Side-chain swaps in a nanobody against YizB

The target is the putative DNA-binding protein YizB from Actinomycetes, possibly just one domain of it: MDSDRRGQWLRGVLDICVLALLSKGESYGYQLAQALDAAGVGPIQGGTLYPVLLRLQKTGLVTAQWREGNAGPARKYYRLTDDGHAALRAGGSAWLTFVQPVNDIVTKGVTR

The starting nanobody, numbered sequentially along the chain, is: QVQLVESGGGVVQPGRSLRLSCAASGFLKNIIESGWYRQAPGKQRELVASIEIATGTINYADSVKGRFTISRDNSKNTMYLQMNSLKPEDTAVYYCAKITLDINNLLIYWGQGTQVTVSS

Computed backbone of the complex, before any changes:
Amino acid sequence: MDSDRRGQWLRGVLDICVLALLSKGESYGYQLAQALDAAGVGPIQGGTLYPVLLRLQKTGLVTAQWREGNAGPARKYYRLTDDGHAALRAGGSAWLTFVQPVNDIVTKGVTR
Amino acid sequence: QVQLVESGGGVVQPGRSLRLSCAASGFLKNIIESGWYRQAPGKQRELVASIEIATGTINYADSVKGRFTISRDNSKNTMYLQMNSLKPEDTAVYYCAKITLDINNLLIYWGQGTQVTVSS
Repeated sequence: MDSDRRGQWLRGVLDICVLALLSKGESYGYQLAQALDAAGVGPIQGGTLYPVLLRLQKTGLVTAQWREGNAGPARKYYRLTDDGHAALRAGGSAWLTFVQPVNDIVTKGVTR
Repeated sequence: QVQLVESGGGVVQPGRSLRLSCAASGFLKNIIESGWYRQAPGKQRELVASIEIATGTINYADSVKGRFTISRDNSKNTMYLQMNSLKPEDTAVYYCAKITLDINNLLIYWGQGTQVTVSS
């Protein structure tokens, strides 16, 4: 599988995927990357996810807290805000509506 | 093991200045941000000033803009906070901090803190 092509596609939808994962509960970067990989959209490159989380935080769609681990440095946890839930509903619906005709076109092309 | 050691705190009158220093020892991989946080009694720890390592971009809390200046001396592995026109509201414990990106995790490392008290 061409990882460059997957990367190009992900840049358009990764924020919606992250919002969807956070709709299930709070999480942190490593856990989110693992969930994306398990879902088949990974593996996610090391620095790819952080810029998305930072942008979501700066635009008010998620909040973050530093939490103490066992012994050691604190880890940043993310949680969806009300605006984040609204953005997920709007953005997710828009994506699902958009992807249907794209899939139809591609399917006709590859099944010929 | 990394150690962050702050110095330069003290008791000063309003309108005066202080300069905080943070000496770092040990090794931290993939530092993305260094800065100063503060915690006043009964309040949450808040960002005061930071430097993004990759870009050199500097960020200040609104409450300190124009009064505080963050800087660093890479040859000495030292970070500074110049605090001018100090107000009683600046009274807090000031912490040096470094943020690392470990794969996809952000981790923050704190120093022990140095007390700054601004009182007449």

All structures and outcomes described here are computed predictions, and none has been checked by experiment.

The first mutant, I108M in the nanobody's CDR3, ranks about level with the starting sequence, which remains the working design. Neither version can be placed reliably on YizB, so there are no trustworthy contacts to compare.

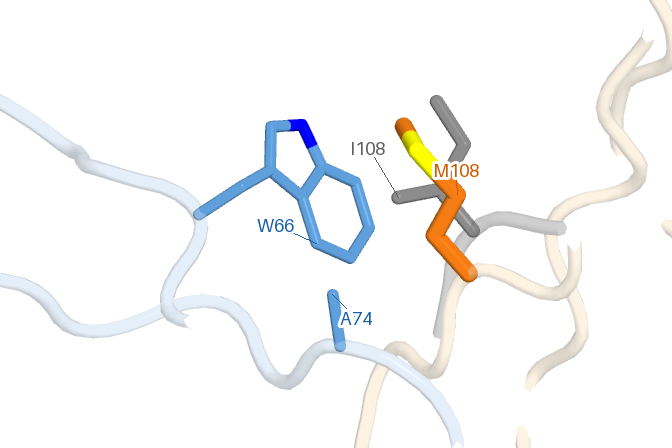
I108M near target W66 and A74, with the old side chain in gray, the new one in orange and target residues in blue. Only one of the repeated predictions is pictured each time, with dashes for its possible hydrogen bonds; the text goes by what most predictions agree on, which may be fewer bonds.

L106G, also in CDR3, ranks lower and is dropped. Glycine removes the side chain and loosens the backbone. Either change could be costly, but the binding mode is too uncertain to say which.

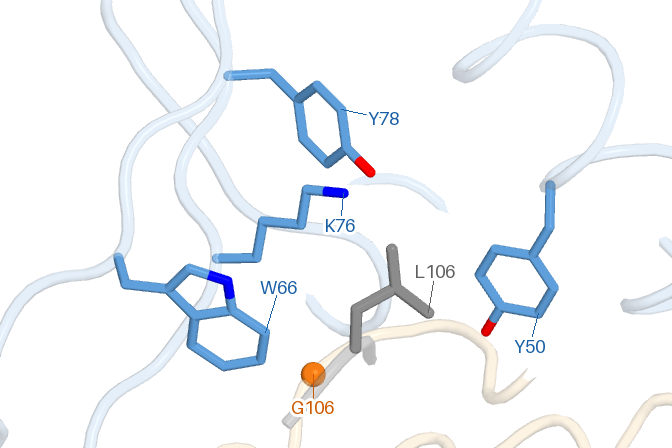
L106G with target Y50, W66, K76 and Y78.

Putting an aromatic ring at the same position, L106Y, underperforms in silico too. The placement is still unsettled, so we learn only that neither removing the leucine side chain nor enlarging it to tyrosine helps.

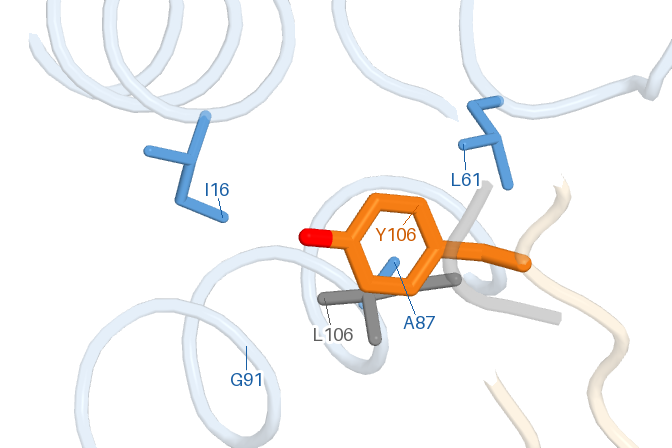
L106Y with target I16, L61, A87 and G91, the previous binder superimposed on the mutant's pose.

One residue along, L107M comes out behind in the prediction. A branched hydrophobic side chain gives way to a more flexible one, but without a dependable complex the loss cannot be traced to a contact.

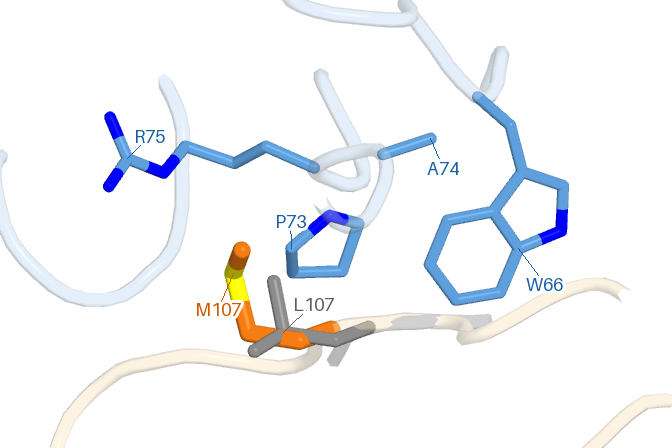
L107M beside target W66, P73, A74 and R75.

The CDR3 swap N104D leaves the ranking essentially unchanged and is not kept. It adds a negative charge with little change in shape, and the nanobody still finds no well-defined orientation.

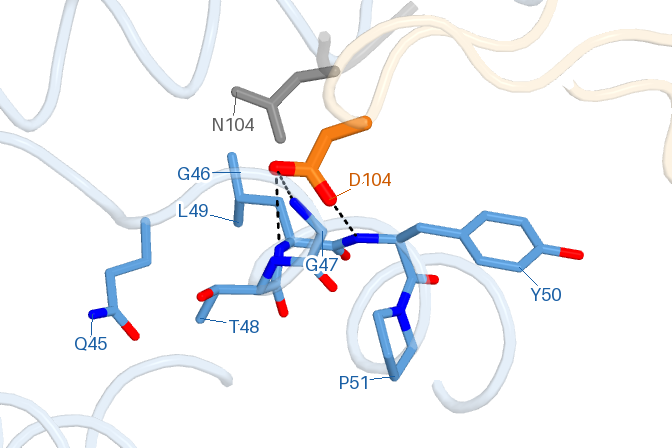
N104D alongside the target stretch from Q45 to P51.

L106I performs about as well as the working design. Moving the branch point of this side chain appears to be tolerated, though it does nothing to settle the docking, and leucine stays.

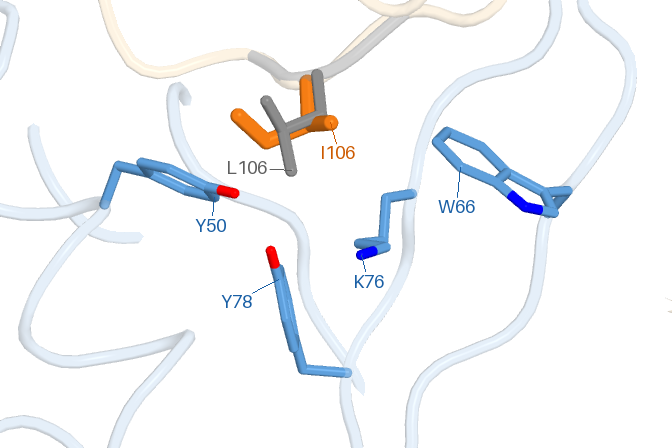
L106I with target Y50, W66, K76 and Y78.

With I32W, in CDR1, predicted affinity falls. Tryptophan is much bulkier than isoleucine, but the model is too unsure of the complex to show whether that bulk gets in the way.

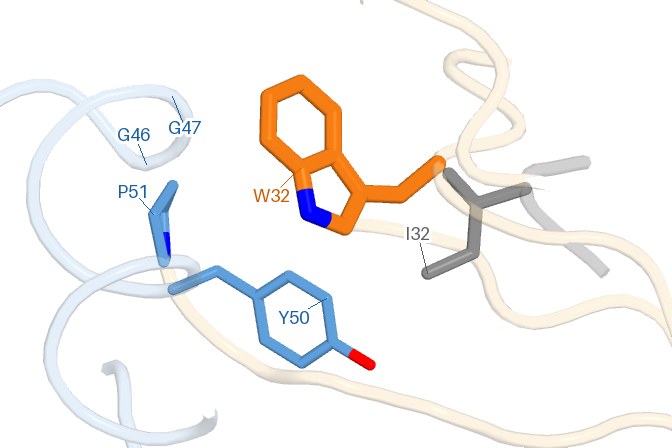
I32W near target G46, G47, Y50 and P51.

Back in CDR3, L101M makes no appreciable difference to the ranking. The two side chains are similar in size and both hydrophobic, and neither gives a convincing placement, so the swap is set aside.

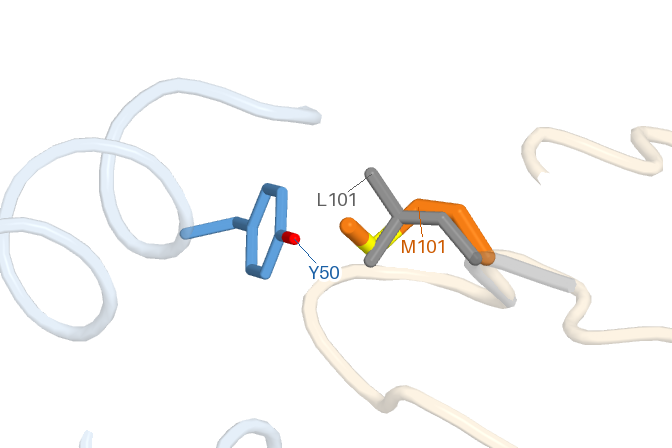
L101M next to target Y50.

The I32H mutant ranks lower, again with no reliable contacts to explain why. Both histidine and tryptophan fare worse than isoleucine here, which may mean that the position is poorly suited to a ring. The starting sequence is still the working design.

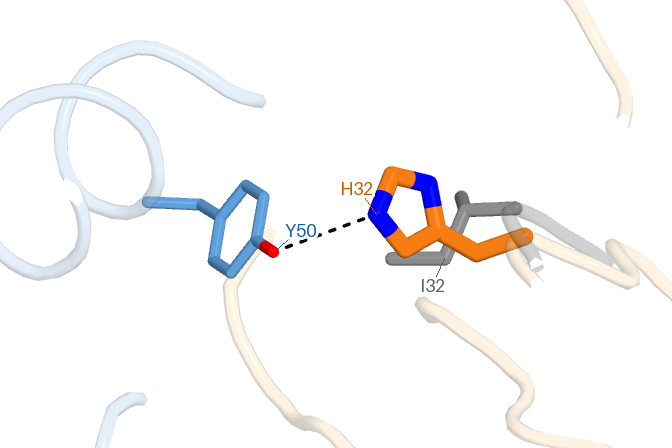
I32H next to target Y50.

I103N, in CDR3, outperforms the starting sequence in silico and becomes the working design. The nanobody now adopts a pose credible enough to read, with its N103 resting against target Y30. Further along the loop, binder L106 and I108 make backbone-to-backbone hydrogen bonds with target K76 and A74 respectively, much as a strand joins the edge of a sheet. A less bulky residue at 103 may let the loop settle into this arrangement, although there is no dependable isoleucine pose to check that against.

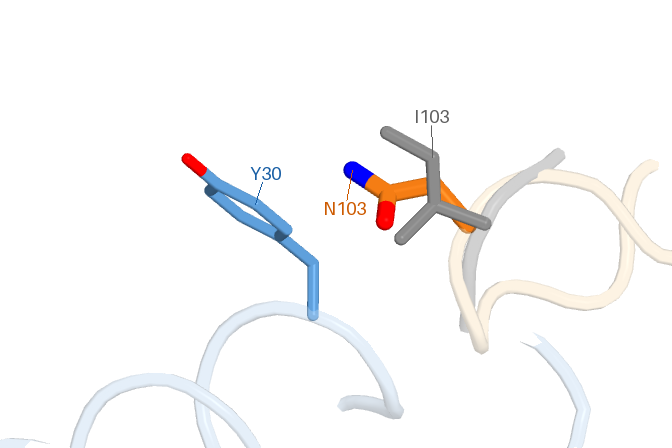
I103N beside target Y30.

On that background, L106Q ranks higher and is carried forward. The leucine lies against target Y50, W66 and K76, and glutamine preserves those contacts along with the backbone pairing to K76. Its amide also adds hydrogen bonds to target K76 and Y78. The likely reason for the gain is that this site has aromatic walls with polar groups within reach: glutamine's methylenes can do the packing while its tip bonds where leucine cannot. Glycine, isoleucine and tyrosine, tried on the starting sequence, all lack that combination of a flexible stem and a polar end.

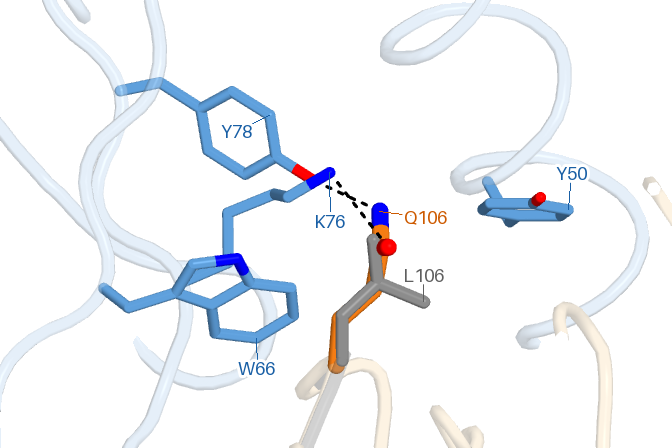
L106Q among target Y50, W66, K76 and Y78.

The next mutant, I108L, comes out behind in the prediction. Isoleucine touches both W66 and A74 on the target's strands, whereas leucine keeps W66 and the backbone bond to A74 but no longer packs against that alanine. Hydrogen bonds from binder Y37 to target W66 and from the binder Q106 side chain to target K76 also disappear, while binder N104 gains one to the backbone of target G47. Isoleucine's beta branch probably suits this strand-like segment and its fit to the sheet, and I108 stays.

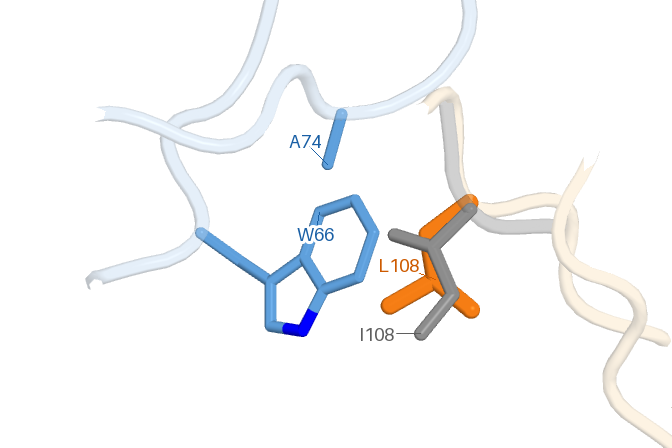
I108L against target W66 and A74.

In CDR1, I32L underperforms the working design in silico. Both isomers lean on target Y50, so the local contact does not explain the result. Elsewhere, binder E52 loses its salt bridge to target K58, binder Y37 its hydrogen bond to target W66, and binder N104 its contact with target A33. Binder N104 and N105 pick up bonds to the backbone of target L49 and G29 respectively. This suggests a shift in how the nanobody sits that costs more than it returns, and the swap is dropped.

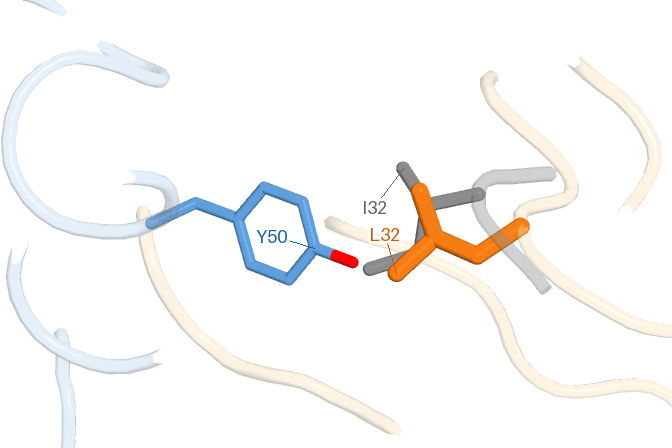
I32L beside target Y50.

Predicted affinity falls with I99M, at the base of CDR3. Methionine meets target W66 just as isoleucine does, and binder W110 now touches that ring too, but the side-chain hydrogen bond from binder Q106 to target K76 is lost. The longer side chain may disturb the arrangement around the target tryptophan, where Q106 also sits. The working design keeps I99.

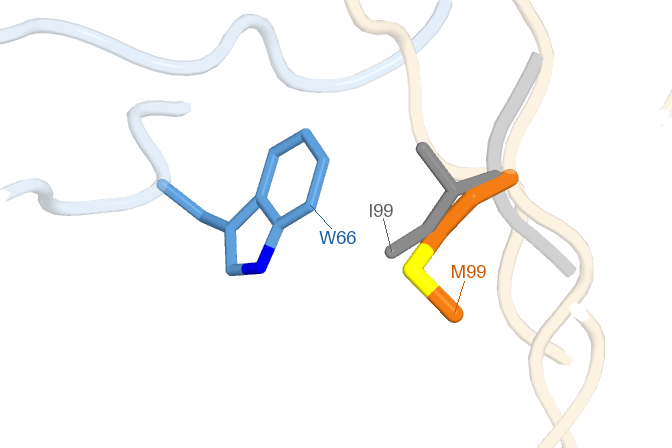
I99M against target W66.

N105D, in the middle of CDR3, comes out ahead in the prediction and joins the working design. Asparagine hydrogen-bonds to the backbone of target Y30 and lies against Y30 and R75. Aspartate bonds to the backbone of both G29 and Y30, and nestles against G29 and R75. Target G29 and Y30 begin a helix, where backbone NH groups lack their usual partners, so a carboxylate is a natural cap. The nearby target R75 may also favor the charge, although no salt bridge is modelled.

The neighbors rearrange as well. Binder N104 leaves target A33, settles against G47 and gains hydrogen bonds to the backbone of G47 and T48. Binder I32 draws away from target Y50, and the salt bridge from binder E52 to target K58 breaks. The better helix cap plausibly outweighs those losses.

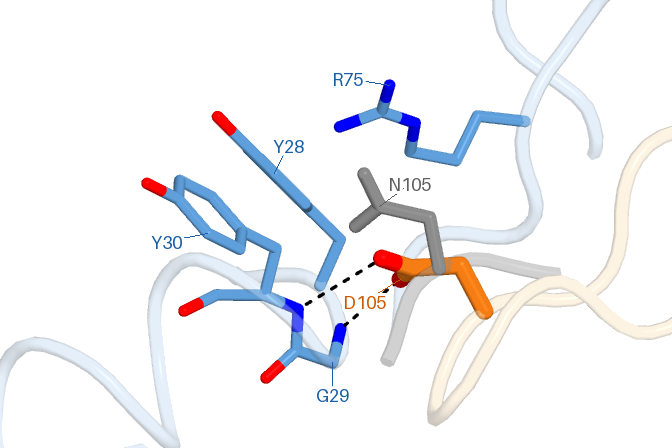
N105D with target Y28, G29, Y30 and R75.

I32L is tried again, now with D105 in place, and ranks about level with the working design. Isoleucine only grazes target Y50 in this background, and leucine makes fuller contact without any clear benefit, so I32 is retained. The same swap was harmful earlier, perhaps because it disrupted contacts, such as the salt bridge to target K58, that the working design has since given up.

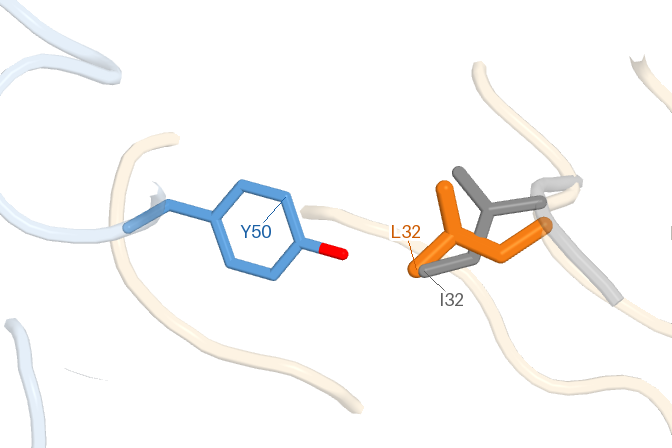
I32L in the D105 background, beside target Y50.

The D105S mutant ranks lower. Serine holds on to the backbone of target Y30 and still touches R75, but loses both the hydrogen bond and the packing at G29. Binder N104 also loses its packing against target G47 and its bond to the backbone of Y50. Contacts return between binder I32 and target Y50, binder E52 and target K58, and binder N103 and target Y30, yet they do not make up the difference. Serine and asparagine are both neutral and both trail aspartate, which supports the idea that this helix end prefers a charged cap. D105 stays.

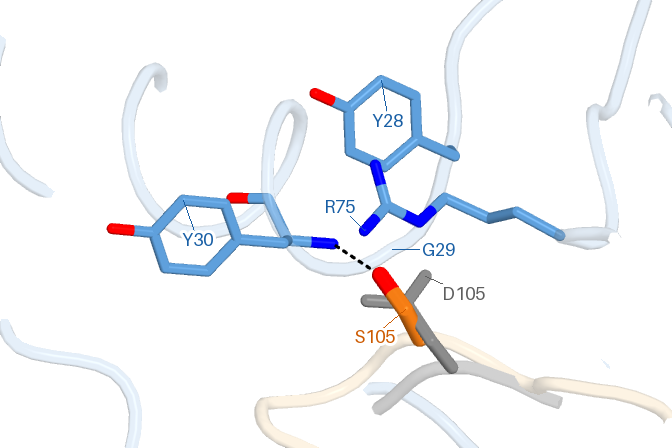
D105S with target Y28, G29, Y30 and R75.

N104H comes out roughly even in the prediction and is not adopted. Asparagine sits against target G29, G47 and L49 and hydrogen-bonds to the backbone from G47 through Y50, where a loop turns into another helix. Histidine gives up that network, lying instead against target G29, A33 and I44 and bonding to the I44 backbone. Meanwhile binder I32, E52 and N103 regain their contacts with target Y50, K58 and Y30 respectively. The two arrangements seem to balance, so even a richly hydrogen-bonded residue need not be irreplaceable.

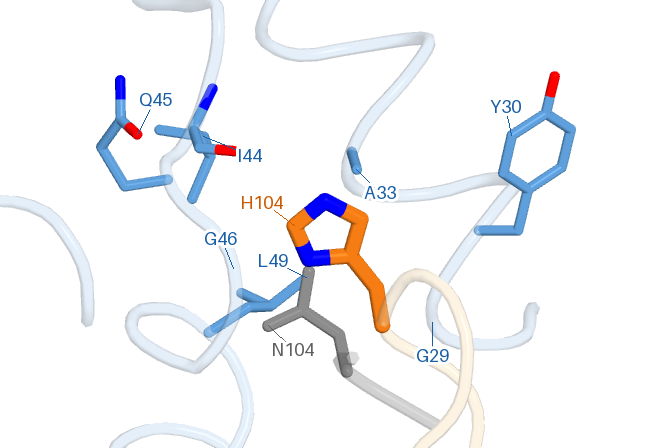
N104H among target G29, Y30, A33, I44 and L49.

With N103V, the ranking is again about the same, and the working design keeps asparagine. Either side chain rests on target G46, in a loop. Since valine has no amide, polarity at 103 is apparently unnecessary in this background. The earlier gain from I103N may owe more to reduced size, though isoleucine and valine were never compared in the same sequence context.

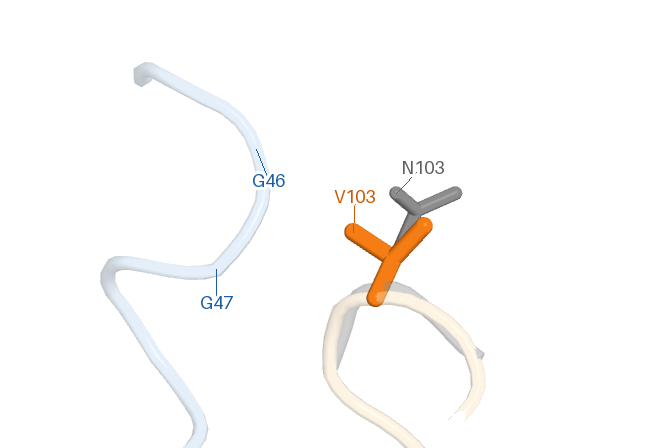
N103V near target G46 and G47.

The best design overall carries I103N, N105D and L106Q, all in CDR3. It ranks far higher than the starting nanobody, and its interface is predicted with moderate confidence.

Its sequence is: QVQLVESGGGVVQPGRSLRLSCAASGFLKNIIESGWYRQAPGKQRELVASIEIATGTINYADSVKGRFTISRDNSKNTMYLQMNSLKPEDTAVYYCAKITLDNNDQLIYWGQGTQVTVSS

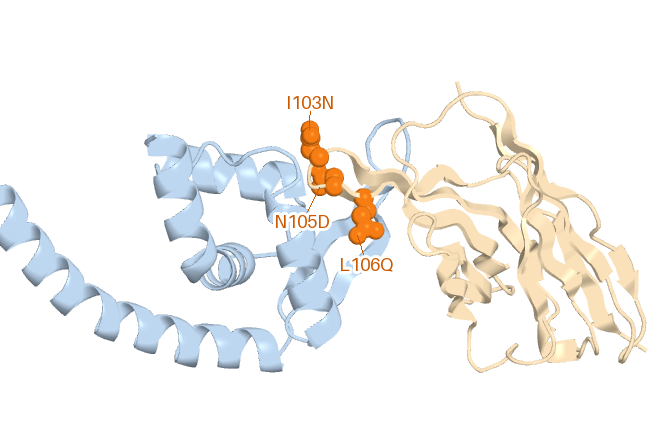
The final complex, with the target in pale blue, the binder in pale orange and the side chains changed by I103N, N105D and L106Q as orange spheres.

Against YizB, the predictions favor a binder whose CDR3 pairs with the target strand at A74 and K76 while capping the helix that starts at G29. That calls for aspartate at binder 105, and for glutamine at 106 to pack between target Y50 and W66 and hydrogen-bond to K76. Binder 103 does well with a compact residue, either asparagine or valine. At 104, asparagine and histidine each find target backbone to bond with, by different routes. Around this polar center, the modelled interface is hydrophobic: binder I99 and I108 cover target W66, binder L101 meets target Y50, and binder L107 and Y109 lie against target P73.

The predictions disfavor the neutral residues tried at binder 105, glycine or tyrosine at 106, and tryptophan or histidine at 32. They also disfavor some conservative-looking swaps, namely methionine at 99 or 107 and leucine at 108, although the results for 107, for the rings at 32 and for glycine and tyrosine at 106 come without a reliable pose. Extra contact from CDR1 brings no clear predicted gain, and regaining the salt bridge to target K58 does not appear worth weakening the helix cap.